# Reading a Nanobody Interface, One Change at a Time

Target, heat shock protein 70 from *Triticum turgidum* subsp. *durum* (possibly one domain of it): MVQEAEEFAEDRKVRDKVDARNKLEACIYSAQPTANGELGDKMDDGDREKVREAAREAIDWLEANPEADKDDYVEKLKQLEDVCSPAFATAYGNSGGGHDDDAEEDNDQDEL
Starting binder, a nanobody: EVQLVESGGGLVQAGGSLRLSCVASGITLSPFNVAWYRQPPGNERDWVATIIFSTPVYADSVKGRFTVSRDNAKNTLYLQMNSLEPEDTATYYCWDAPNDIWGQGTLVTVSS

Backbone model:
Amino acid sequence: MVQEAEEFAEDRKVRDKVDARNKLEACIYSAQPTANGELGDKMDDGDREKVREAAREAIDWLEANPEADKDDYVEKLKQLEDVCSPAFATAYGNSGGGHDDDAEEDNDQDEL
Amino acid sequence: EVQLVESGGGLVQAGGSLRLSCVASGITLSPFNVAWYRQPPGNERDWVATIIFSTPVYADSVKGRFTVSRDNAKNTLYLQMNSLEPEDTATYYCWDAPNDIWGQGTLVTVSS
Repeated sequence: MVQEAEEFAEDRKVRDKVDARNKLEACIYSAQPTANGELGDKMDDGDREKVREAAREAIDWLEANPEADKDDYVEKLKQLEDVCSPAFATAYGNSGGGHDDDAEEDNDQDEL
Repeated sequence: EVQLVESGGGLVQAGGSLRLSCVASGITLSPFNVAWYRQPPGNERDWVATIIFSTPVYADSVKGRFTVSRDNAKNTLYLQMNSLEPEDTATYYCWDAPNDIWGQGTLVTVSS
């Protein structure tokens, strides 16, 4: 039986698609909290909104295209990167000041 | 338990080199916006370097001397510091901005 070679090729194709979708999702879910958190507070309002809009558009695209292929996910990730990277890079340059955030909230809640 | 643990700090003479590591456990490092910051004694925490998607960006004071990189298989962010100057003396922290998790810091002392 030569099905083993065919199974490996098909498994690789499925794995590559799933990996591309997972990477896109991870990047979307990293971009939104970044824009909504402490770094986002240091962003220009326009840049912050561009990041939020790009992430929302990517989520909407994922929902509308559940059967997208690997190349579609890779292209969508590049679109997200092209919007977000300049905005985040500028934010780091603007945030040179140390802020002692709330530091230390060690009050954890080990409460049960 | 989720944590980031920095290591590799120490005492080094001016002109020397050190390599810092930041290992994440309990969580996978975010795909981008994982950064190095430093806090010089008696001063505020300053941004040093970040990887945004696949692009490293640096504060002007360290460009050409420091290199940030990551090894996803080891879930680790690195900072290679060359041509160290006394002004680089600080506690160095890694930050996963999307997850808003800081490490405990590793001290670097550069003596003249």

Hsp70 proteins are molecular chaperones. Every structure and outcome here is a model prediction, not a measurement, so experiments could show something different.

Binder residues are numbered sequentially along the chain. In the starting model, the nanobody sits on a largely helical surface of the target. From CDR1, P31 and F32 lie against target residues A26, C27, S30, A31 and F88, while N33 touches T34, F88 and Y92 and hydrogen-bonds to Y92. From CDR2, F53 reaches C27, L77, L80, E81 and C84, I52 meets S85, F88, A89 and Y92, and T50 touches Y92. W47, in the framework, also rests on Y92. From CDR3, W95 contacts E38 and L39, P98 touches S30, and D100 sits near E38, a like charge.

Each mutant below is built on the baseline, meaning the best design so far.

## 1. T50V

Here's what T50V does to this binder: it is predicted to raise affinity. Position 50 is in CDR2, and both the old threonine and the new valine touch the target's Y92. The contact partner is the same, so the likely difference is polarity: valine offers the aromatic ring a fully nonpolar surface. V50 joins the baseline.

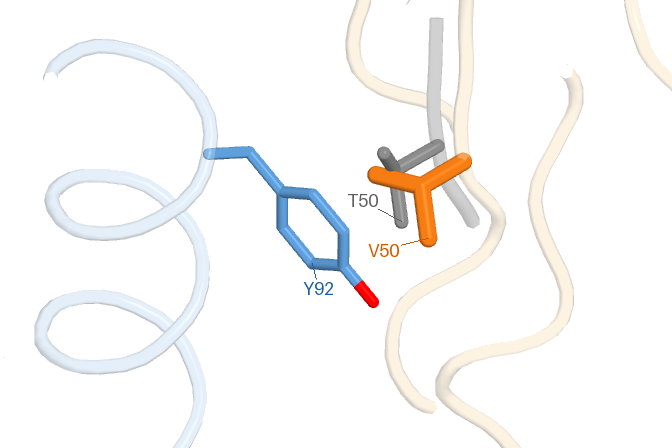
The T50V change in CDR2, old side chain in gray and new one in orange, beside target residue Y92 in blue. Each close-up shows one of several predicted models, with close polar atoms joined by dashes; the text follows the consensus of the predictions, so the two can differ.

## 2. N33L + F53R

With N33L + F53R applied, binding to the target is presumably much reduced. In the baseline, N33 (CDR1) touches T34, F88 and Y92 and hydrogen-bonds to Y92, while F53 (CDR2) fills a mostly nonpolar patch of C27, L77, L80, E81 and C84. The mutant has no reliably modelled placement, so its new contacts can't be read. A charged arginine probably suits that patch poorly, despite E81 nearby, but the pair doesn't separate the two changes. The baseline stays.

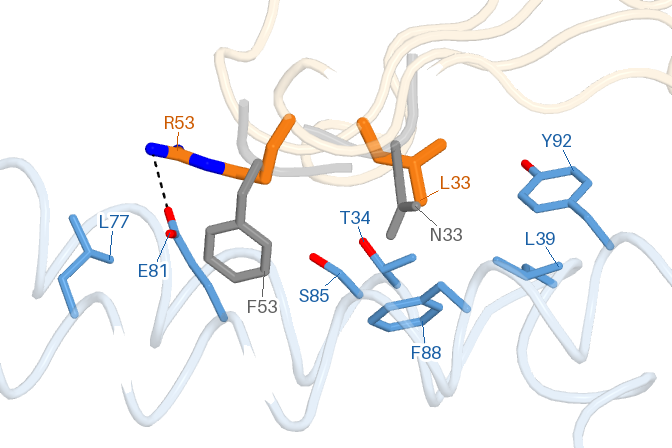
The N33L and F53R changes, with target residues T34, L39, L77, E81, S85, F88 and Y92.

## 3. S54R

Scoring S54R suggests roughly unchanged binding to the target. S54, in CDR2, makes only slight contact with E81. R54 forms a salt bridge with that acidic residue, as opposite charges should. Elsewhere, Y37 gains a hydrogen bond to S95, D46 touches G96, and W47 forms a backbone-to-backbone hydrogen bond with G96. The contacts don't explain why these additions bring no predicted gain. The baseline stays.

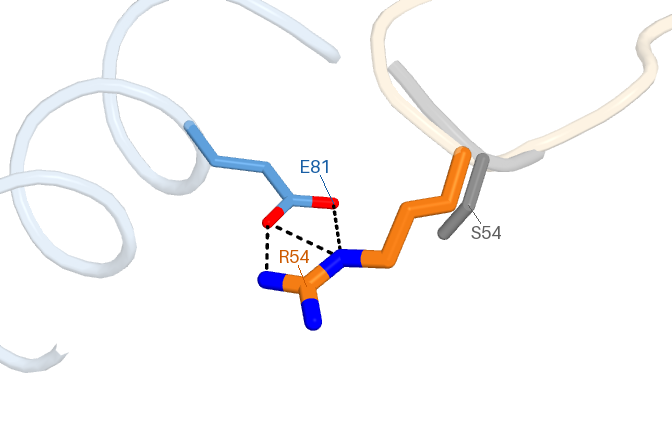
The S54R change in CDR2, with target residue E81.

## 4. N33L + T55G

Of the two, the baseline and the N33L + T55G mutant, the predicted better binder of the target is the mutant. L33 (CDR1) touches S30, T34 and F88, and its backbone now hydrogen-bonds to Y92, which N33 also bonded. In CDR2, T55 barely meets E81, and G55 has no steady contact.

The pose shifts: A35 and Y37 gain contacts with Y92 and S95 respectively, Y37 also bonds to S95, and P31 and F32 lose some of theirs. Leucine's nonpolar side chain plausibly suits F88, but the credit can't be divided. Both changes join the baseline.

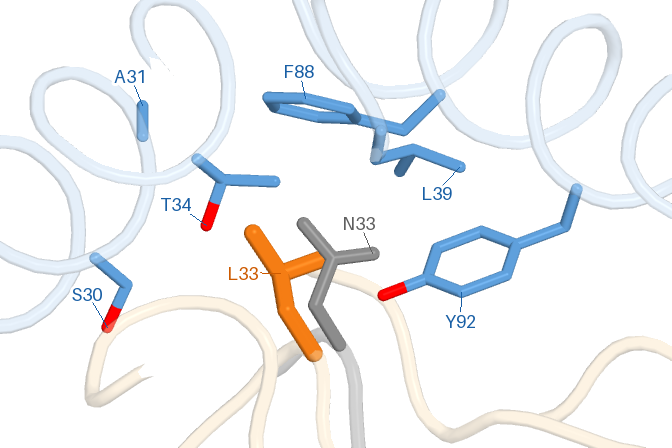
The N33L change in CDR1, with target residues S30, A31, T34, L39, F88 and Y92.

## 5. S54R

In the S54R mutant, the bond with the target is predicted to be about as strong as in the baseline. This is the earlier change retried on a new background. Here S54 starts with a backbone hydrogen bond to S85. R54 instead touches D82 and S85 and forms a salt bridge with D82, while I52 gains contact with F88. Again the contacts don't explain why an added salt bridge earns nothing. The baseline stays.

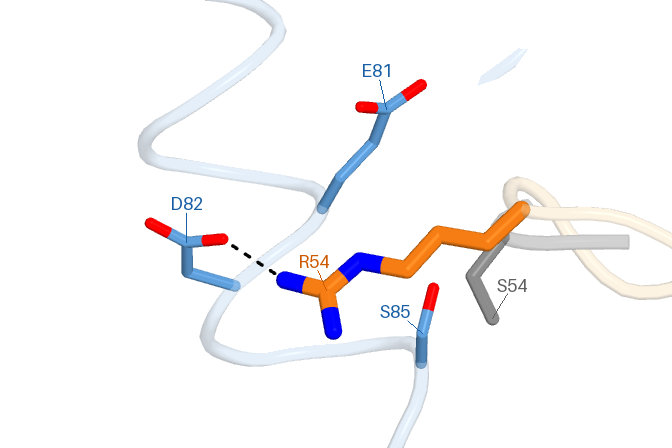
The S54R change in CDR2, with target residues E81, D82 and S85.

## 6. P56K + V57I

The verdict on P56K + V57I is improved binding, as predicted. Both positions are in CDR2, and neither old residue holds a steady target contact. K56 still has none, but I57 now rests on A89 and Y92.

The pose shifts too: P31 gains K23 and C27, and F32 gains S30, while L33 gives up S30, T34 and its backbone bond to Y92. The larger nonpolar isoleucine probably helps by covering A89 and Y92, though K56 is not tested alone. Both changes join the baseline.

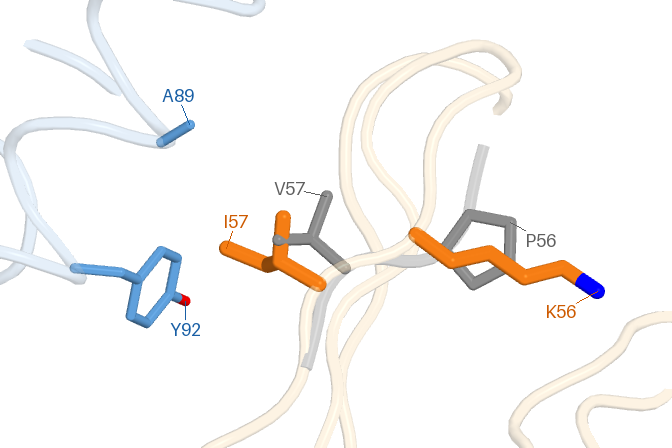
The P56K and V57I changes in CDR2, with target residues A89 and Y92.

## 7. F32L + I52L

Here's what F32L + I52L does to this binder: it is predicted to lower affinity sharply. F32 (CDR1) touches C27, S30, A31, T34, C84 and F88, but L32 keeps only C27 and S30. I52 (CDR2) touches S85, F88 and A89, and L52 loses F88.

As the pose shifts, L33 gains S30 and T34, but P31 loses K23 and C27, and Y37 trades its hydrogen bond to Y92 for simple contact. Leucine, without an aromatic ring, probably can't match phenylalanine's reach at 32. The two changes can't be ranked. The baseline stays.

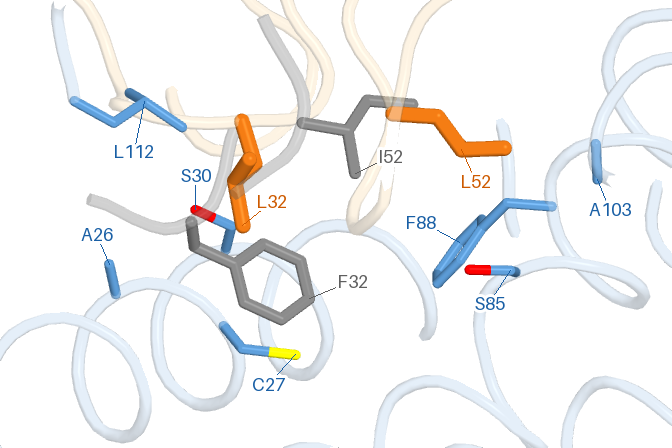
The F32L and I52L changes, with target residues A26, C27, S30, S85, F88, A103 and L112.

## 8. V50T + K56P

With V50T + K56P applied, binding to the target is presumably reduced. Both changes restore the starting residues in CDR2. T50 still touches Y92, and position 56 has no steady contact either way. The pose shifts: L33 regains S30, T34 and a backbone hydrogen bond to Y92, while P31 loses K23 and C27 and F32 loses S30. Polar threonine may again suit Y92 less well than valine, in line with T50V alone, but K56P could contribute. The baseline stays.

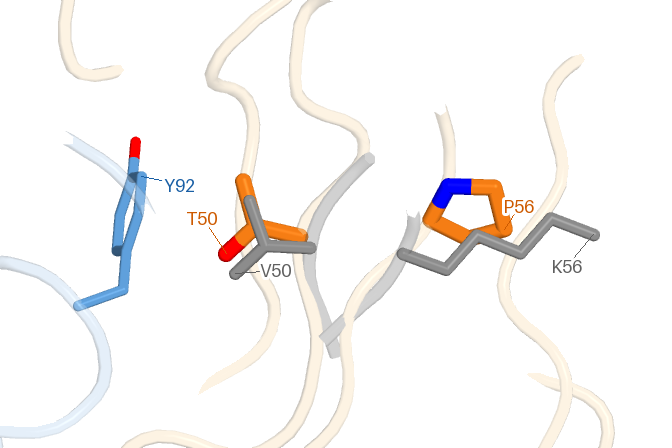
The V50T and K56P changes in CDR2, with target residue Y92.

## 9. I52S + I57T

Scoring I52S + I57T suggests much poorer binding to the target. In the baseline, these CDR2 isoleucines cover S85, F88, A89 and Y92 between them. The mutant's placement is too uncertain to read any replacement contacts. Smaller, more polar side chains probably give up nonpolar contact here, though the pair leaves each one's share unknown. The baseline stays.

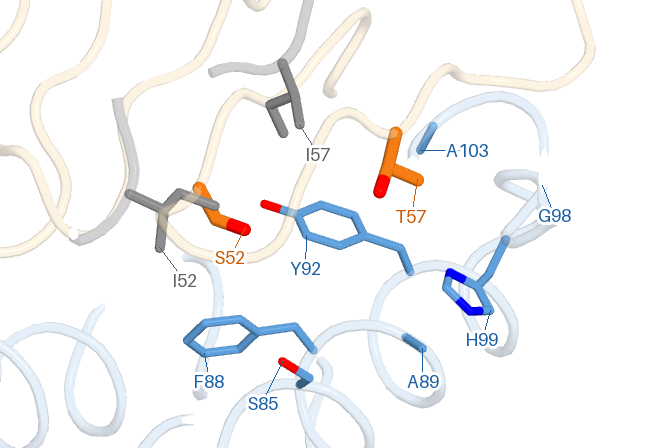
The I52S and I57T changes in CDR2, with target residues S85, F88, A89, Y92, G98, H99 and A103.

## 10. F53H

Of the two, the baseline and the F53H mutant, the predicted better binder of the target is the baseline, by a wide margin. F53, in CDR2, touches C27, L77, L80, E81 and C84. H53 keeps only E81, adding a hydrogen bond to it. The pose shifts, and P31 loses K23 and C27. One polar bond probably can't replace the nonpolar contact phenylalanine makes. The baseline stays.

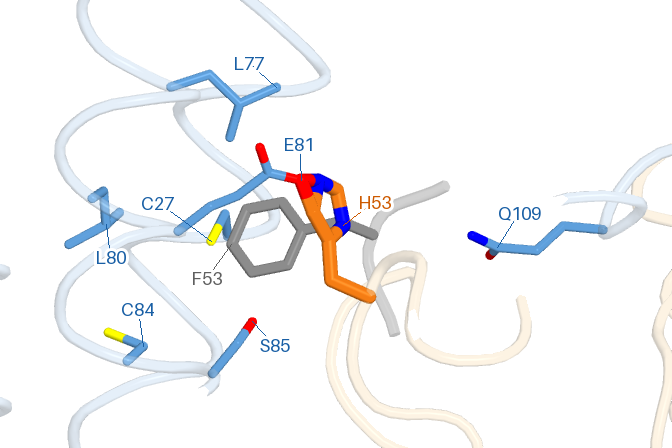
The F53H change in CDR2, with target residues C27, L77, L80, E81, C84, S85 and Q109.

## 11. F32D + L33F

In the F32D + L33F mutant, the bond with the target is predicted to be far weaker than in the baseline. Both positions are in CDR1: F32 spans C27, S30, A31, T34, C84 and F88, and L33 rests on F88. The mutant's placement isn't reliable enough to show new contacts. A negative charge probably sits badly among these largely nonpolar neighbors, but the share due to L33F is unknown. The baseline stays.

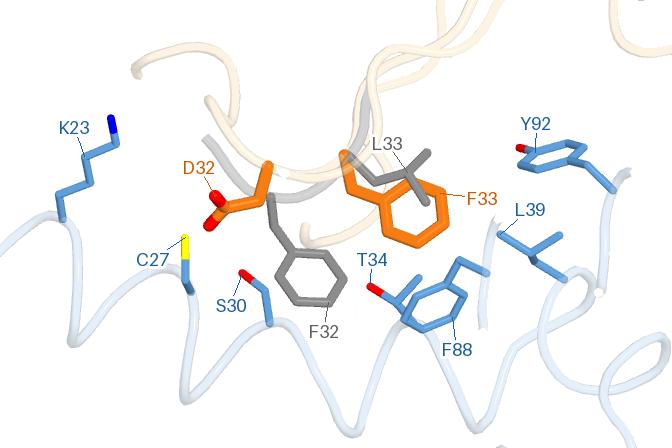
The F32D and L33F changes, laid onto the earlier design's pose, with target residues K23, C27, S30, T34, L39, F88 and Y92.

## 12. P98V

The verdict on P98V is strongly reduced binding, as predicted. P98, in CDR3, touches S30, and so does V98. The losses are in CDR1, where P31 leaves A26 and F32 leaves C27 and C84. Those lost contacts may account for part of the drop, but nothing at position 98 itself explains its size. The baseline stays.

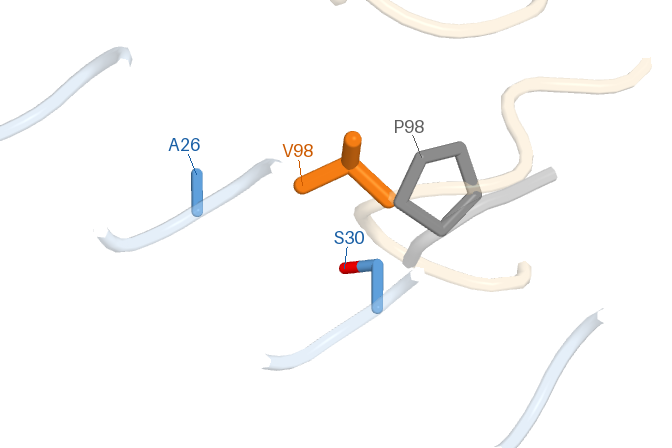
The P98V change in CDR3, with the old binder laid onto the new pose and target residues A26 and S30.

## 13. S30H + S54K

Here's what S30H + S54K does to this binder: it is predicted to lower affinity greatly. The binder's S30 (CDR1) only grazes the target's own S30. S54 (CDR2) hydrogen-bonds to E81, both through its backbone and otherwise. The mutant has no dependable pose, so the contacts don't explain the drop, especially as lysine's positive charge might be expected to suit E81. The baseline stays.

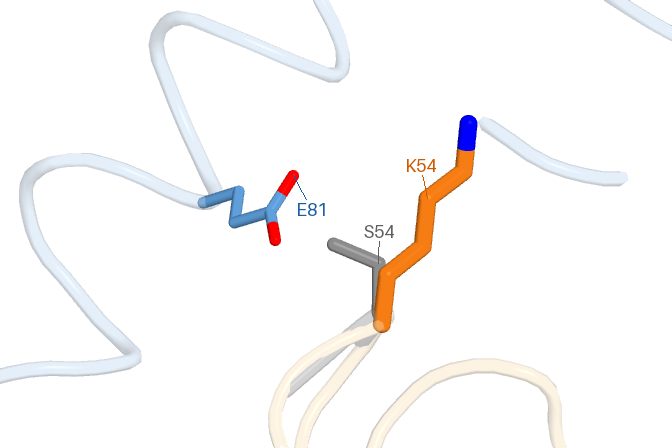
The S54K change, laid onto the earlier design's pose, with target residue E81.

## 14. S54Y

With S54Y applied, binding to the target is presumably reduced. S54, in CDR2, starts with its hydrogen bonds to E81. Y54 bonds to K23 instead and touches K23 and Q109, in a shifted pose. The new contacts probably don't make up for the lost bonds to E81. The baseline stays.

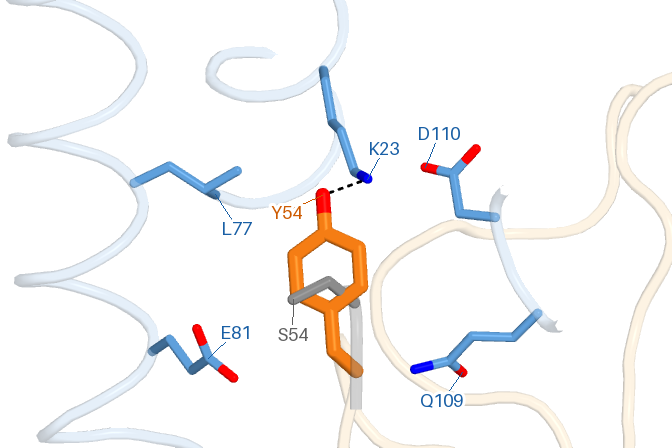
The S54Y change in CDR2, with target residues K23, L77, E81, Q109 and D110.

## 15. F53Y

Scoring F53Y suggests much poorer binding to the target. Tyrosine keeps the aromatic ring but adds a hydroxyl. At this CDR2 position, Y53 holds L77 and E81 but loses C27, L80 and C84, while Y58 gains a backbone hydrogen bond to N94. The added polar group probably fits poorly in a mostly nonpolar patch. The baseline stays.

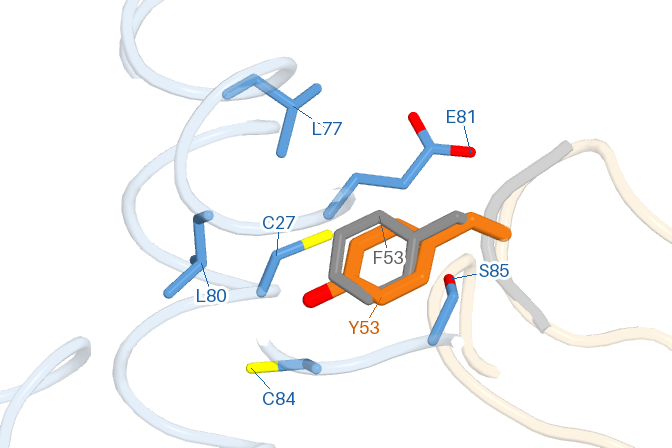
The F53Y change in CDR2, with target residues C27, L77, L80, E81, C84 and S85.

## 16. A35V + F53L

Of the two, the baseline and the A35V + F53L mutant, the predicted better binder of the target is clearly the baseline. V35 (CDR1) makes fuller contact with Y92 than A35 does, but L53 (CDR2) keeps only C27 and E81 of phenylalanine's five partners. The pose shifts, costing Y37 its hydrogen bond to Y92, I52 its contact with A89, and I57 its contact with Y92. Leucine, lacking the ring, probably covers too little at 53, though A35V may also contribute. The baseline stays.

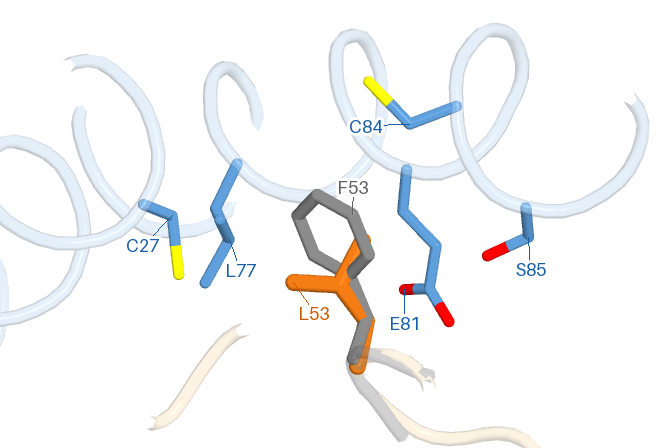
The F53L change, with the old binder laid onto the new pose and target residues C27, L77, E81, C84 and S85.

## 17. A97L

In the A97L mutant, the bond with the target is predicted to be much weaker than in the baseline. A97, in CDR3, barely meets T34, whereas L97 rests on it firmly. Meanwhile F32 loses C84 and L33 loses F88. The bulkier side chain probably gains its own contact at its neighbors' expense. The baseline stays.

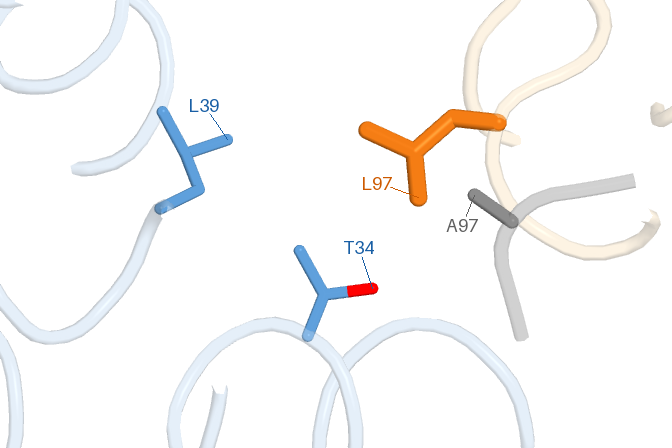
The A97L change in CDR3, with target residues T34 and L39.

## 18. P31D + V50W

The verdict on P31D + V50W is strongly reduced binding, as predicted. P31 (CDR1) touches K23, A26 and C27, but D31 keeps only K23. W50 (CDR2) reaches L39 and F88 as well as Y92, and W95 gains L39. In exchange, L33 loses F88, I52 loses A89, and I57 loses Y92. Tryptophan's bulk may disturb those neighbors, but the pair can't be split. The baseline stays.

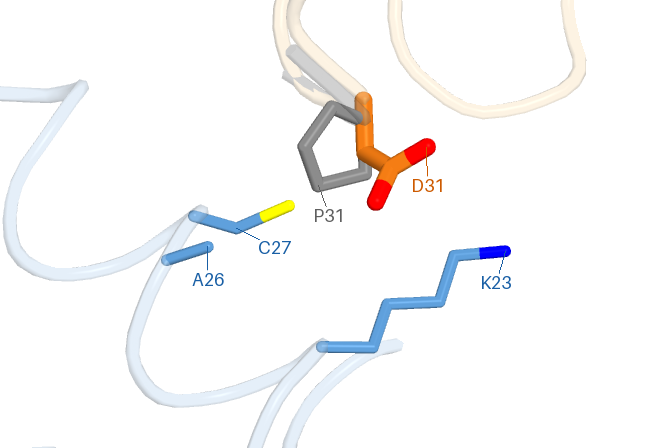
The P31D change in CDR1, with target residues K23, A26 and C27.

## What this target wants from a binder

The best design is the one from the P56K + V57I mutant. It carries T50V, N33L, T55G, P56K and V57I, and is predicted to bind far better than the starting binder.

Final design: EVQLVESGGGLVQAGGSLRLSCVASGITLSPFLVAWYRQPPGNERDWVAVIIFSGKIYADSVKGRFTVSRDNAKNTLYLQMNSLEPEDTATYYCWDAPNDIWGQGTLVTVSS

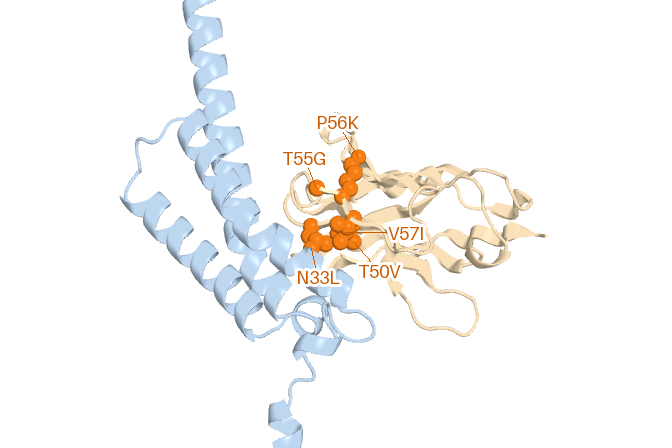
The whole final complex, target in pale blue and binder in pale orange, with side chains that differ from the start as orange spheres.

The predictions favor a nonpolar binder surface against this helical site. Position 53 gives the clearest lesson: phenylalanine fits the patch around C27, L77, L80 and C84, and histidine or tyrosine alone costs a great deal. Arginine and leucine also fare badly there, though only in pairs. F32 appears to matter similarly, but both of its replacements came with a second change.

Facing F88, A89 and Y92, the predictions favor isoleucine at 52 and 57 and valine at 50. The benefit of V50 is isolated, while the others rest on paired changes. Leucine at 33 is favored in company with G55.

Position 54 is different. Serine can bond to E81, arginine is neutral on two backgrounds, and tyrosine is worse, so a new polar contact is no guarantee of a gain. In CDR3, the predictions favor keeping P98 and the small A97. What to avoid, then, is polar or charged replacements in the nonpolar patches, and added bulk that costs neighboring residues their contacts.